# Shaping a minibinder against a bacterial PPC domain

A methionine, next to a lysine on one strand of the target, lies at the heart of this binding site and offers both a nonpolar side chain and a backbone available for hydrogen bonding. The target is a bacterial PPC domain-containing protein, and the binder has 89 residues.

Target sequence: MEVIKGEGSYDLIFIRFDPGEGILENINKIIKGKNIKTGIVISGIGSLSVCRIHGMNAGNPPNLLNRYKEYYEIKGAIELSSIQGVIADQKPHLHIVASKGKEVLTGHMEEGCTVFSFAEVVILKTDAINLIRKMHYPENIEQLTKLL

Starting binder: SDADDLKLLKELQALPGYDELSERDKIALFGLHKYSRLMDKAEAEYKAALKRNGGDENAPEPKRIKAEYNSHRAGLNAVRDIFGNPFQI

Co-folded model of the target and the binder:
């Protein structure tokens, strides 16, 4: 386990997405345009016409090297209940919770999540700490760590 | 160095599940580890250089090593851009 502390000021960025807009695509544009190196997507709600995610699966027996992505997509009138995650070195890692009727879809947010009526997303931007994800020994997976 | 690369490759080849990886994922695994380790090495060299220069981050030596660190960071990002990130699920 690694604990990384930052002290400093924070900016709140409120984003209203309109019908037909791609959420992750525009979050990436905002990250670049506002030079968001470190941040948190602390809230994301609304409705989607398309929800696209990936989940995780693994070989048998499961290990860290035999994991793979499985992609899922649903279309329709979809409730967006959560977007959250961490932006490190301008790279967002976001998870989503959405539902269509009784069907719940949750996982790693992909491009293609498209707004139905509106979506509201809040980003907490900070320069108090620089973060990156890179390979970490001994588990040999990418881990969140301090960027020099 | 080529010797450092060969050592890393042998370490990765010994991991459980390595042989079941695709060639694309084997290349990604190598590149992600290589640049992450180069960043770790440059960071250690930076801290030592900073101590030698009285904590002056703007001195030529620590500044040069930080540029080397950032070059390795660019290499890490290039691996992700080319091969995706199959190990961040």
């Amino acid at each position: 386990m690694e604990v990384i502390k930052g002290e400093g000021s924070y900016d709140l960025i409120f984003i209203r997405f309109d019908p037909g807009e791609g959420i992750l695509e525009n979050i990436n544009k905002i990250i670049k345009g506002k030079n968001i190196k470190t941040g948190i997507v602390i809230s994301g709600i609304g409705s989607l016409s398309v929800c696209r995610i990936h989940g995780m699966n693994a070989g048998n027996p499961p290990n860290l090297l035999n994991r793979y992505k499985e992609y899922y997509e649903i279309k329709g009138a979809i409730e967006l209940s959560s977007i959250q995650g961490v932006i490190a070195d301008q790279k967002p890692h976001l998870h989503i919770v959405a539902s269509k009727g009784k069907e719940v879809l949750t996982g790693h947010m992909e491009e293609g999540c498209t707004v139905f009526s509106f979506a509201e997303v809040v980003i907490l931007k900070t320069d108090a700490i620089n973060l990156i994800r890179k390979m970490h020994y001994p588990e040999n997976i990418e881990q969140l760590t301090k960027l020099l | 160095s080529d010797a450092d690369d060969l050592k890393l490759l042998k370490e990765l080849q010994a991991l459980p599940g390595y042989d079941e990886l695709s060639e694309r994922d084997k290349i990604a695994l190598f590149g992600l580890h290589k640049y992450s380790r180069l960043m770790d090495k440059a960071e250690a060299e930076y801290k030592a250089a900073l101590k030698r220069n009285g904590g002056d981050e703007n001195a030529p030596e620590p500044k040069r090593i930080k540029a080397e660190y950032n070059s390795h960071r660019a290499g890490l990002n290039a691996v992700r851009d080319i091969f995706g990130n199959p190990f961040q699920i």

All structures and effects described here come from computational predictions of the interface, and none has been measured.

At the start, the binder's helix 2 lies against target Lys134 and Met135. Helix 3 reaches target Asp89, Arg133, Glu142 and the terminal leucines, Leu147 and Leu148, while the binder's tail rests on target Met56 and Arg67 to Lys69. Each round makes replacements in the incumbent, the best binder so far, and is judged against it.

## Round 1: p.Asn85Lys

The p.Asn85Lys variant is predicted to engage the target about as strongly as the incumbent does. Asn85, in the binder's tail loop, hydrogen-bonds to target Glu142, whereas lysine only grazes target Lys69. New contacts elsewhere, including some with target Tyr137, may offset the loss. The starting design remains the incumbent.

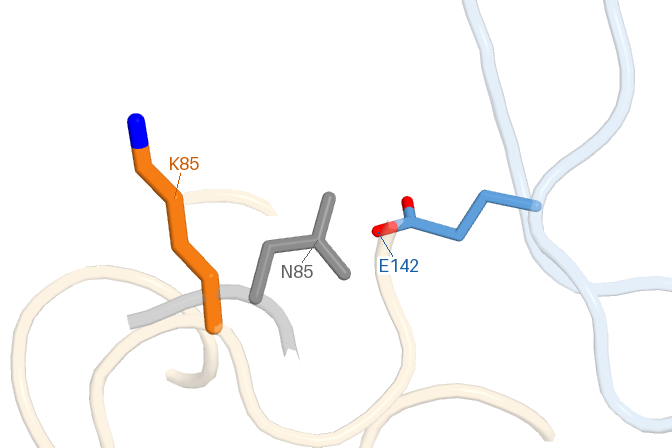
The p.Asn85Lys replacement beside target Glu142, with the old side chain gray, the new one orange and target residues blue. Here and below, any dashes link polar atoms that lie close in one sampled model; the description keeps to bonds found in a majority of the models.

## Round 2: p.Glu43Asp

It would seem that p.Glu43Asp leaves predicted affinity where it was. On helix 2, either acid makes only glancing contact with target Leu148, so shortening the side chain by one carbon changes little. Glu43 stays.

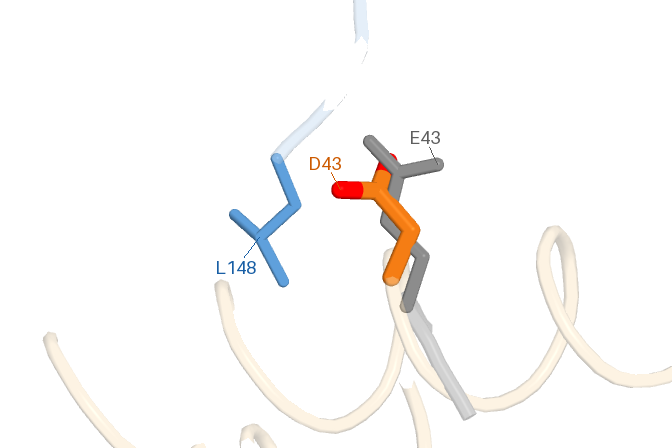
The p.Glu43Asp replacement near target Leu148.

## Round 3: p.Arg80Leu

The computed outcome of p.Arg80Leu is no real change in binding. Arg80, on helix 3, forms a salt bridge with target Glu142 and a hydrogen bond to the backbone of target Arg133. Leucine can make neither, but packs against target Lys91, while binder Gln88 gains contact with target His93. Packing may compensate for the polar bonds. The replacement is not kept.

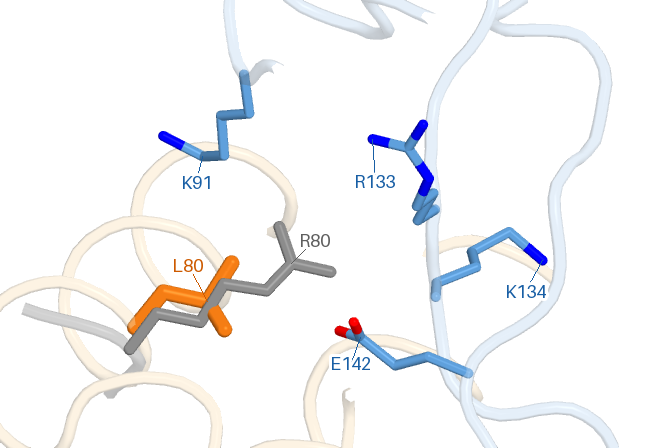
The p.Arg80Leu replacement among target Lys91, Arg133, Lys134 and Glu142.

## Round 4: p.Asn85Arg

The p.Asn85Arg variant binds about as well as the incumbent in the model. The longer, positive side chain trades the hydrogen bond to target Glu142 for a salt bridge with target Glu110, while binder Phe87 and Ile89 lose some packing. A new charge pair need not bring a net gain, and Asn85 stays.

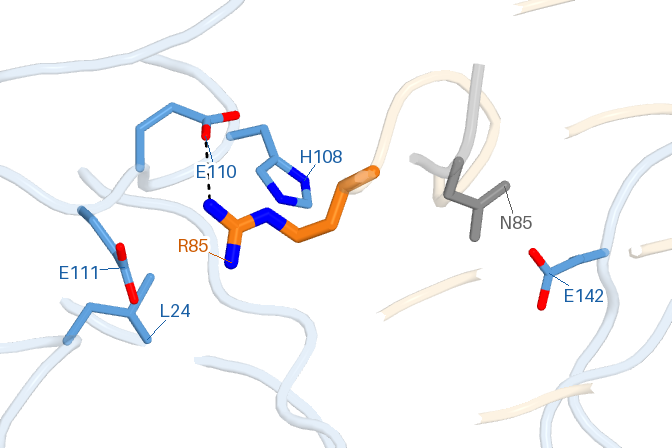
The p.Asn85Arg replacement with target His108, Glu110 and Glu142.

## Round 5: p.Ser36Thr and p.Asn77Arg

Together, p.Ser36Thr and p.Asn77Arg appear to leave predicted affinity unchanged. On helix 2, threonine retains a hydroxyl and reproduces serine's contacts, packing against target Lys134 and Met135 and hydrogen-bonding to the Met135 backbone. On helix 3, Asn77 only brushes target Asp89 and Lys91, and arginine finds no stable partner. Neither replacement is kept.

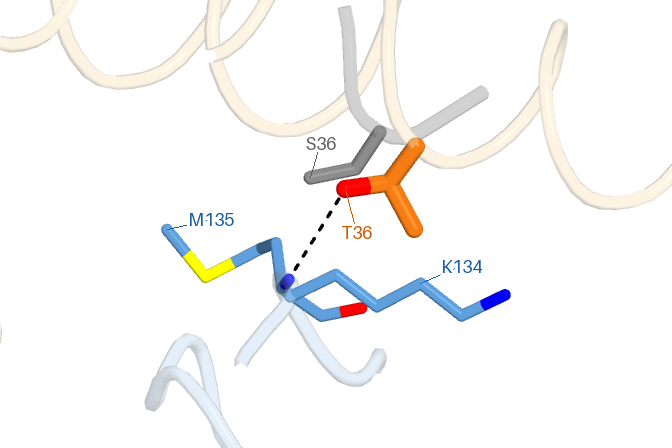
The p.Ser36Thr replacement against target Lys134 and Met135.

## Round 6: p.Ile89Tyr

The predicted result of p.Ile89Tyr is no appreciable change in binding. The binder's last residue still packs against target Met56, Arg67, Tyr68 and Lys69, and now adds hydrogen bonds involving the target's Arg67 backbone and His93. The patch accommodates a ring, but bonds at a chain end may do little more than replace bonds to water. Ile89 stays.

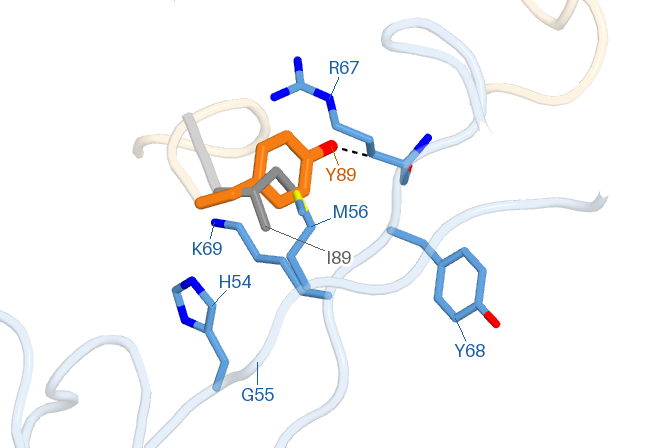
The p.Ile89Tyr replacement with target Met56, Arg67, Tyr68 and Lys69.

## Round 7: p.Pro16Glu and p.Arg80Ile

The variant carrying p.Pro16Glu and p.Arg80Ile is expected to engage the target about as strongly as the incumbent. Binder loop position 16 skims target Asn63 and Leu65 with either side chain. Isoleucine gives up arginine's salt bridge and hydrogen bond, making only faint contact with target Lys91 and Glu142. The incumbent stands.

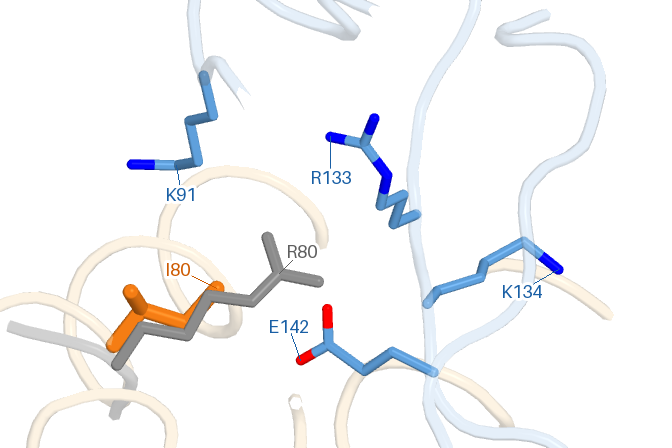
The p.Arg80Ile replacement near target Lys91, Arg133 and Glu142.

## Round 8: p.Arg80Ile

Alone, p.Arg80Ile also seems to leave predicted affinity where it was. Isoleucine loses the polar bonds and packs against target Lys91, as leucine does. Arginine's bonds therefore look dispensable in this background, and comparison with round 7 suggests that p.Pro16Glu has little effect. Arg80 stays.

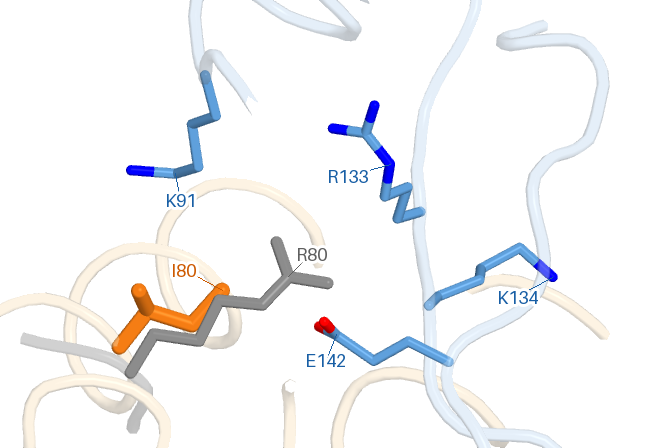
The p.Arg80Ile replacement with target Lys91, Arg133, Lys134 and Glu142.

## Round 9: p.Leu29Phe and p.Arg73Leu

The computed outcome of p.Leu29Phe with p.Arg73Leu is a gain in binding. On helix 2, phenylalanine packs against target Leu65 and Met135, which leucine hardly reaches. On helix 3, Leu73 surrenders arginine's salt bridge with target Asp89 and most of its packing against target Ile132 and Leu147, but binder Asn77 now hydrogen-bonds to target Asp89 and Lys91.

Better nonpolar coverage and rearranged polar contacts are both plausible causes, and neither replacement can be credited alone. This variant becomes the incumbent.

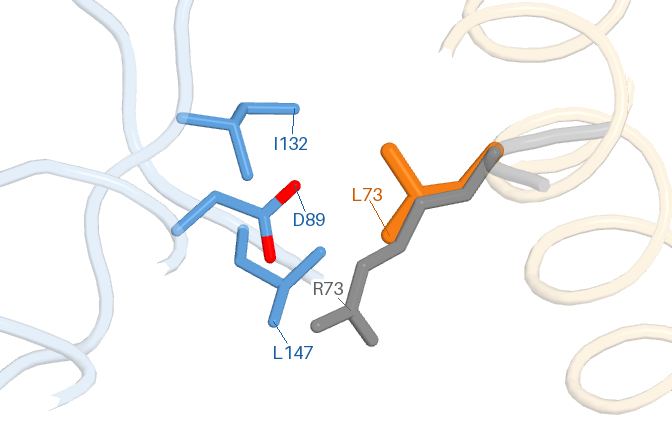
The p.Arg73Leu replacement near target Asp89, Ile132 and Leu147.

## Round 10: p.Met39Gln and p.Asp40Trp

With p.Met39Gln and p.Asp40Trp, the binder is predicted to engage the target as strongly as the incumbent does. On helix 2, glutamine preserves methionine's packing against target Lys134. Tryptophan replaces aspartate's salt bridge to that lysine with packing across target Lys134, His136 and Tyr137, plus a hydrogen bond to the Met135 backbone. The broader contact may only repay the lost charge pair, and neither replacement is kept.

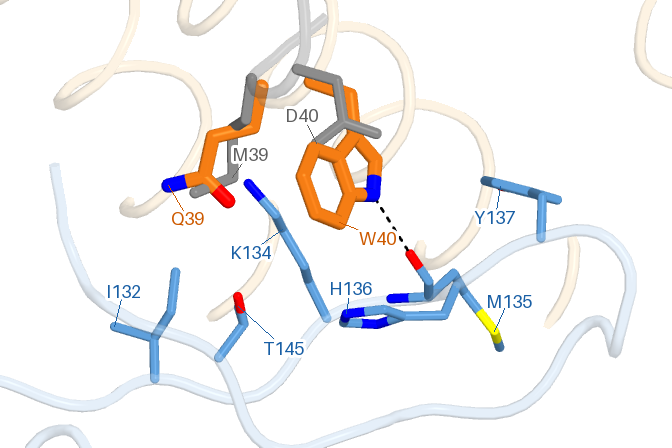
The p.Met39Gln and p.Asp40Trp replacements with target Lys134, Met135, His136 and Tyr137.

## Round 11: p.Tyr69Phe

It would seem that p.Tyr69Phe leaves modelled affinity unchanged. Removing the hydroxyl from this helix 3 residue removes a hydrogen bond to the backbone of target Leu148. The ring still packs against target Leu147 and Leu148 and now also meets Ile132, suggesting that nonpolar contact is sufficient here. Tyr69 stays.

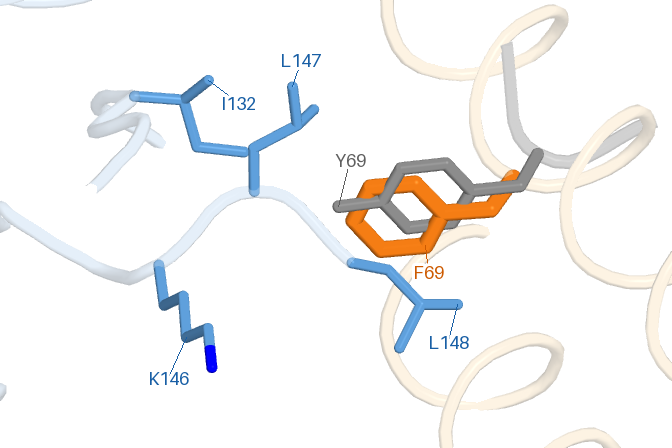
The p.Tyr69Phe replacement among target Ile132, Leu147 and Leu148.

## Round 12: p.Leu32Met

The outcome of p.Leu32Met is a predicted gain in binding. On helix 2, methionine keeps leucine's packing against target Met135 and extends to target Glu142. Elsewhere, binder Arg80 settles against target Lys91, and binder Gln88 against target His93 and His108. The flexible, unbranched side chain may let the surrounding surfaces fit more closely. This variant becomes the incumbent.

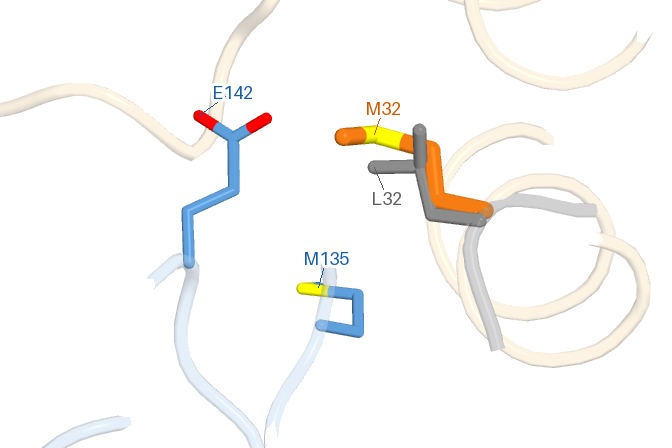
The p.Leu32Met replacement with target Met135 and Glu142.

## Round 13: p.Ser36Leu

The p.Ser36Leu variant is predicted to engage the target far less strongly than the incumbent. Leucine still touches target Lys134 and Met135, but has no hydroxyl to bond to the Met135 backbone. Binder Met39 and Leu76 also lose their packing against Lys134. Since threonine keeps the bond and is tolerated in round 5, the likely causes are the missing hydroxyl and excess bulk. Ser36 stays.

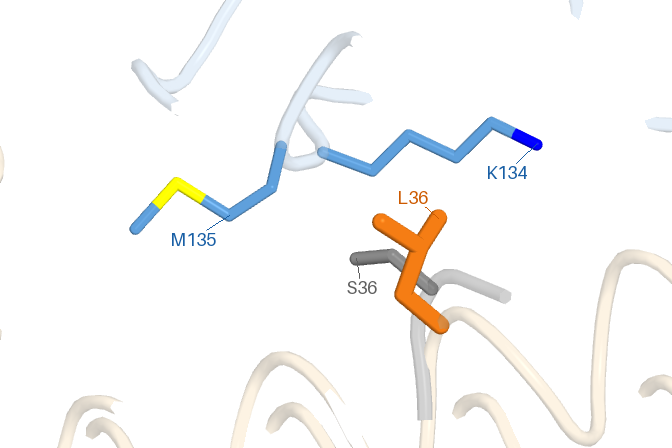
The p.Ser36Leu replacement against target Lys134 and Met135.

## Round 14: p.Leu73Glu and p.Gln88Ala

Together, p.Leu73Glu and p.Gln88Ala appear to lower predicted affinity. Leu73 packs against target Ile132 in the incumbent, whereas glutamate shifts to target Leu147, placing a charge by a nonpolar surface. In the binder's tail, alanine loses glutamine's packing against target His93 and His108. Either change could be responsible, and both are dropped.

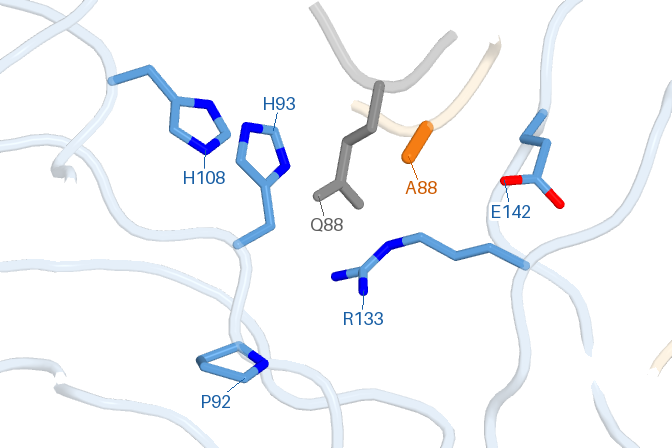
The p.Gln88Ala replacement near target His93, His108 and Glu142.

## Round 15: p.Glu43Leu

The computed result of p.Glu43Leu is a loss of binding. Both side chains pack against target Leu148, so the local contacts do not explain it. Farther away, binder Glu20 loses its hold on target Asn66, and binder Leu76 leaves target Lys134, which may reflect a shift in the binder's seating. Glu43 stays.

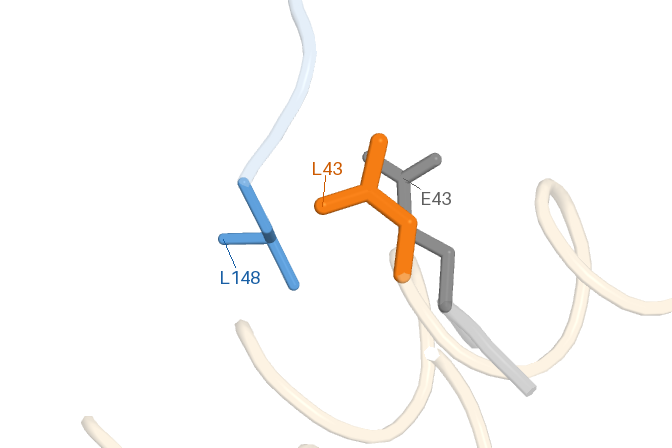
The p.Glu43Leu replacement beside target Leu148.

## Round 16: p.Pro16Glu and p.Arg80Asp

The variant with p.Pro16Glu and p.Arg80Asp binds less strongly than the incumbent in the model. Binder position 16 remains peripheral. Aspartate turns an unfavorable charge pairing with target Lys91 into a salt bridge, but forfeits arginine's packing there and its bonds to target Arg133 and Glu142. Binder Met32 also loses contact with Glu142.

Rounds 7 and 8 point to aspartate as the likelier cause, although the background differs. Uncharged residues are tolerated there, so a negative charge near target Glu142 may be the difficulty. Both replacements are dropped.

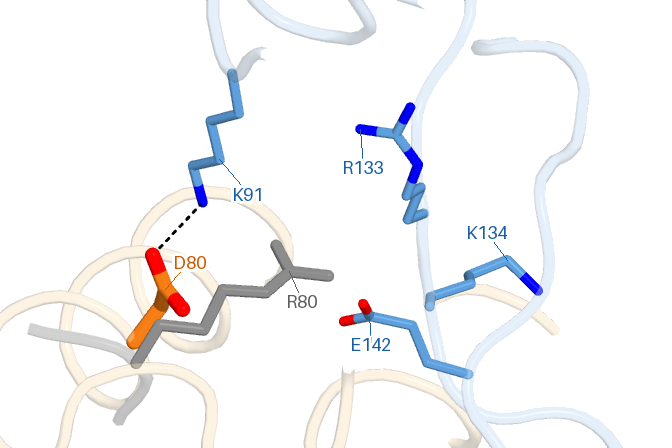
The p.Arg80Asp replacement among target Lys91, Arg133 and Glu142.

## Round 17: p.His33Asn

It would seem that p.His33Asn raises predicted affinity. On helix 2, asparagine keeps histidine's packing against target Met135 but withdraws from target Asn140. Binder Phe29 now packs against Asn140, while binder Arg37 hydrogen-bonds to it and lies against target Tyr137. The smaller side chain probably makes room for its neighbors. This variant becomes the incumbent.

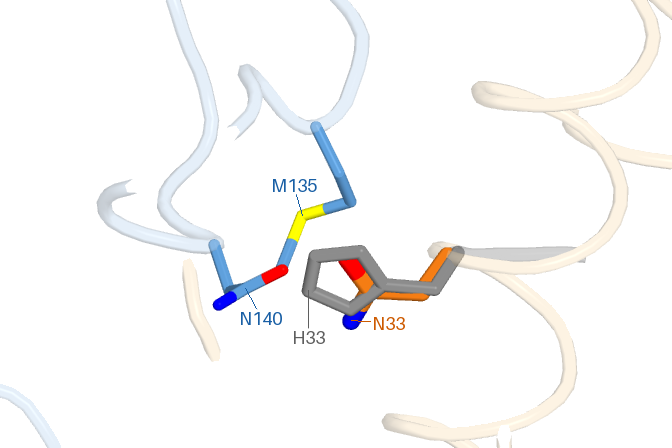
The p.His33Asn replacement with target Met135 and Asn140.

## Round 18: p.Gly17Tyr and p.Phe29Trp

The predicted outcome of p.Gly17Tyr with p.Phe29Trp is a loss of binding. Tyrosine adds packing against target Leu65 and Asn66 from a loop position that previously had little contact. Tryptophan, however, retains only target Asn140, losing phenylalanine's contacts with Leu65 and Met135. Binder Leu15 and Glu20 lose contacts too. The larger residues may crowd this region, though their effects cannot be separated, and neither is kept.

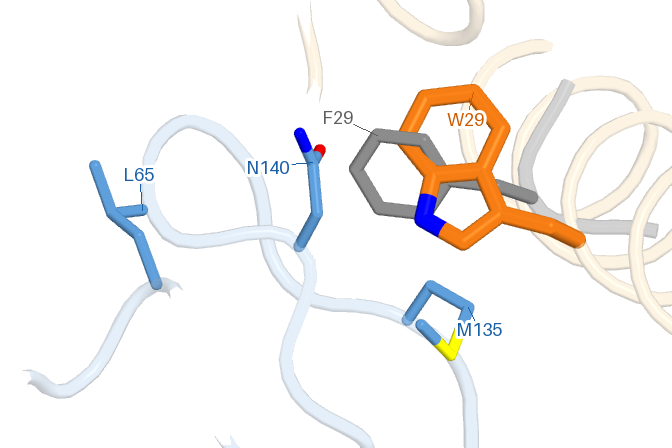
The p.Phe29Trp replacement near target Leu65, Met135 and Asn140.

## Round 19: p.Pro16His and p.Met32Asp

The variant carrying p.Pro16His and p.Met32Asp is expected to engage the target less strongly than the incumbent. Histidine, like proline, only skims target Asn63 and Leu65. Aspartate still meets target Met135, but brings a negative charge against that nonpolar side chain and close to target Glu142. This mismatch is the likelier cause, although it is not tested alone. Both replacements are dropped.

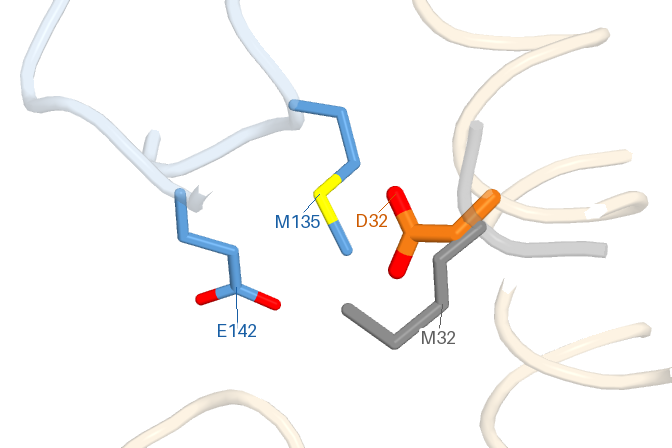
The p.Met32Asp replacement with target Met135 and Glu142.

## The resulting binder

The best design is the incumbent from round 17, carrying p.Leu29Phe, p.Leu32Met, p.His33Asn and p.Arg73Leu. Its interface is modelled with confidence, and it is predicted to bind far better than the starting design.

Final binder: SDADDLKLLKELQALPGYDELSERDKIAFFGMNKYSRLMDKAEAEYKAALKRNGGDENAPEPKRIKAEYNSHLAGLNAVRDIFGNPFQI

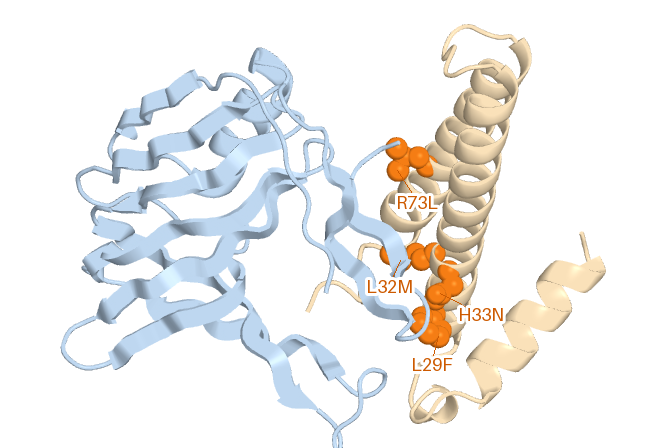
The final complex, with the target pale blue, the binder pale orange and side chains that differ from the start shown as orange spheres.

## What this target asks of a binder

The predictions favor a close fit of helix 2 around target Lys134 and Met135. Binder position 36 calls for a small hydroxyl side chain that bonds to the Met135 backbone. Around it, the favored residues are a flexible methionine at 32, a compact asparagine at 33 that leaves room for Arg37, and phenylalanine at 29, introduced together with Leu73, to span target Leu65, Met135 and Asn140.

Supporting contacts come from an aromatic ring at binder position 69 against the target's terminal leucines, Asn77 bonded to target Asp89 and Lys91, and Gln88 against target His93 and His108. Binder positions 80, 85 and 89 tolerate some variety, and new salt bridges or hydrogen bonds at the latter two bring no predicted gain.

The predictions argue most strongly against leucine at binder position 36, and also disfavor it at 43, where either acid serves. On the less certain evidence of paired replacements, they discourage acids at 32 and 80 near target Glu142, glutamate at 73 combined with alanine at 88, and extra bulk at 17 and 29 together.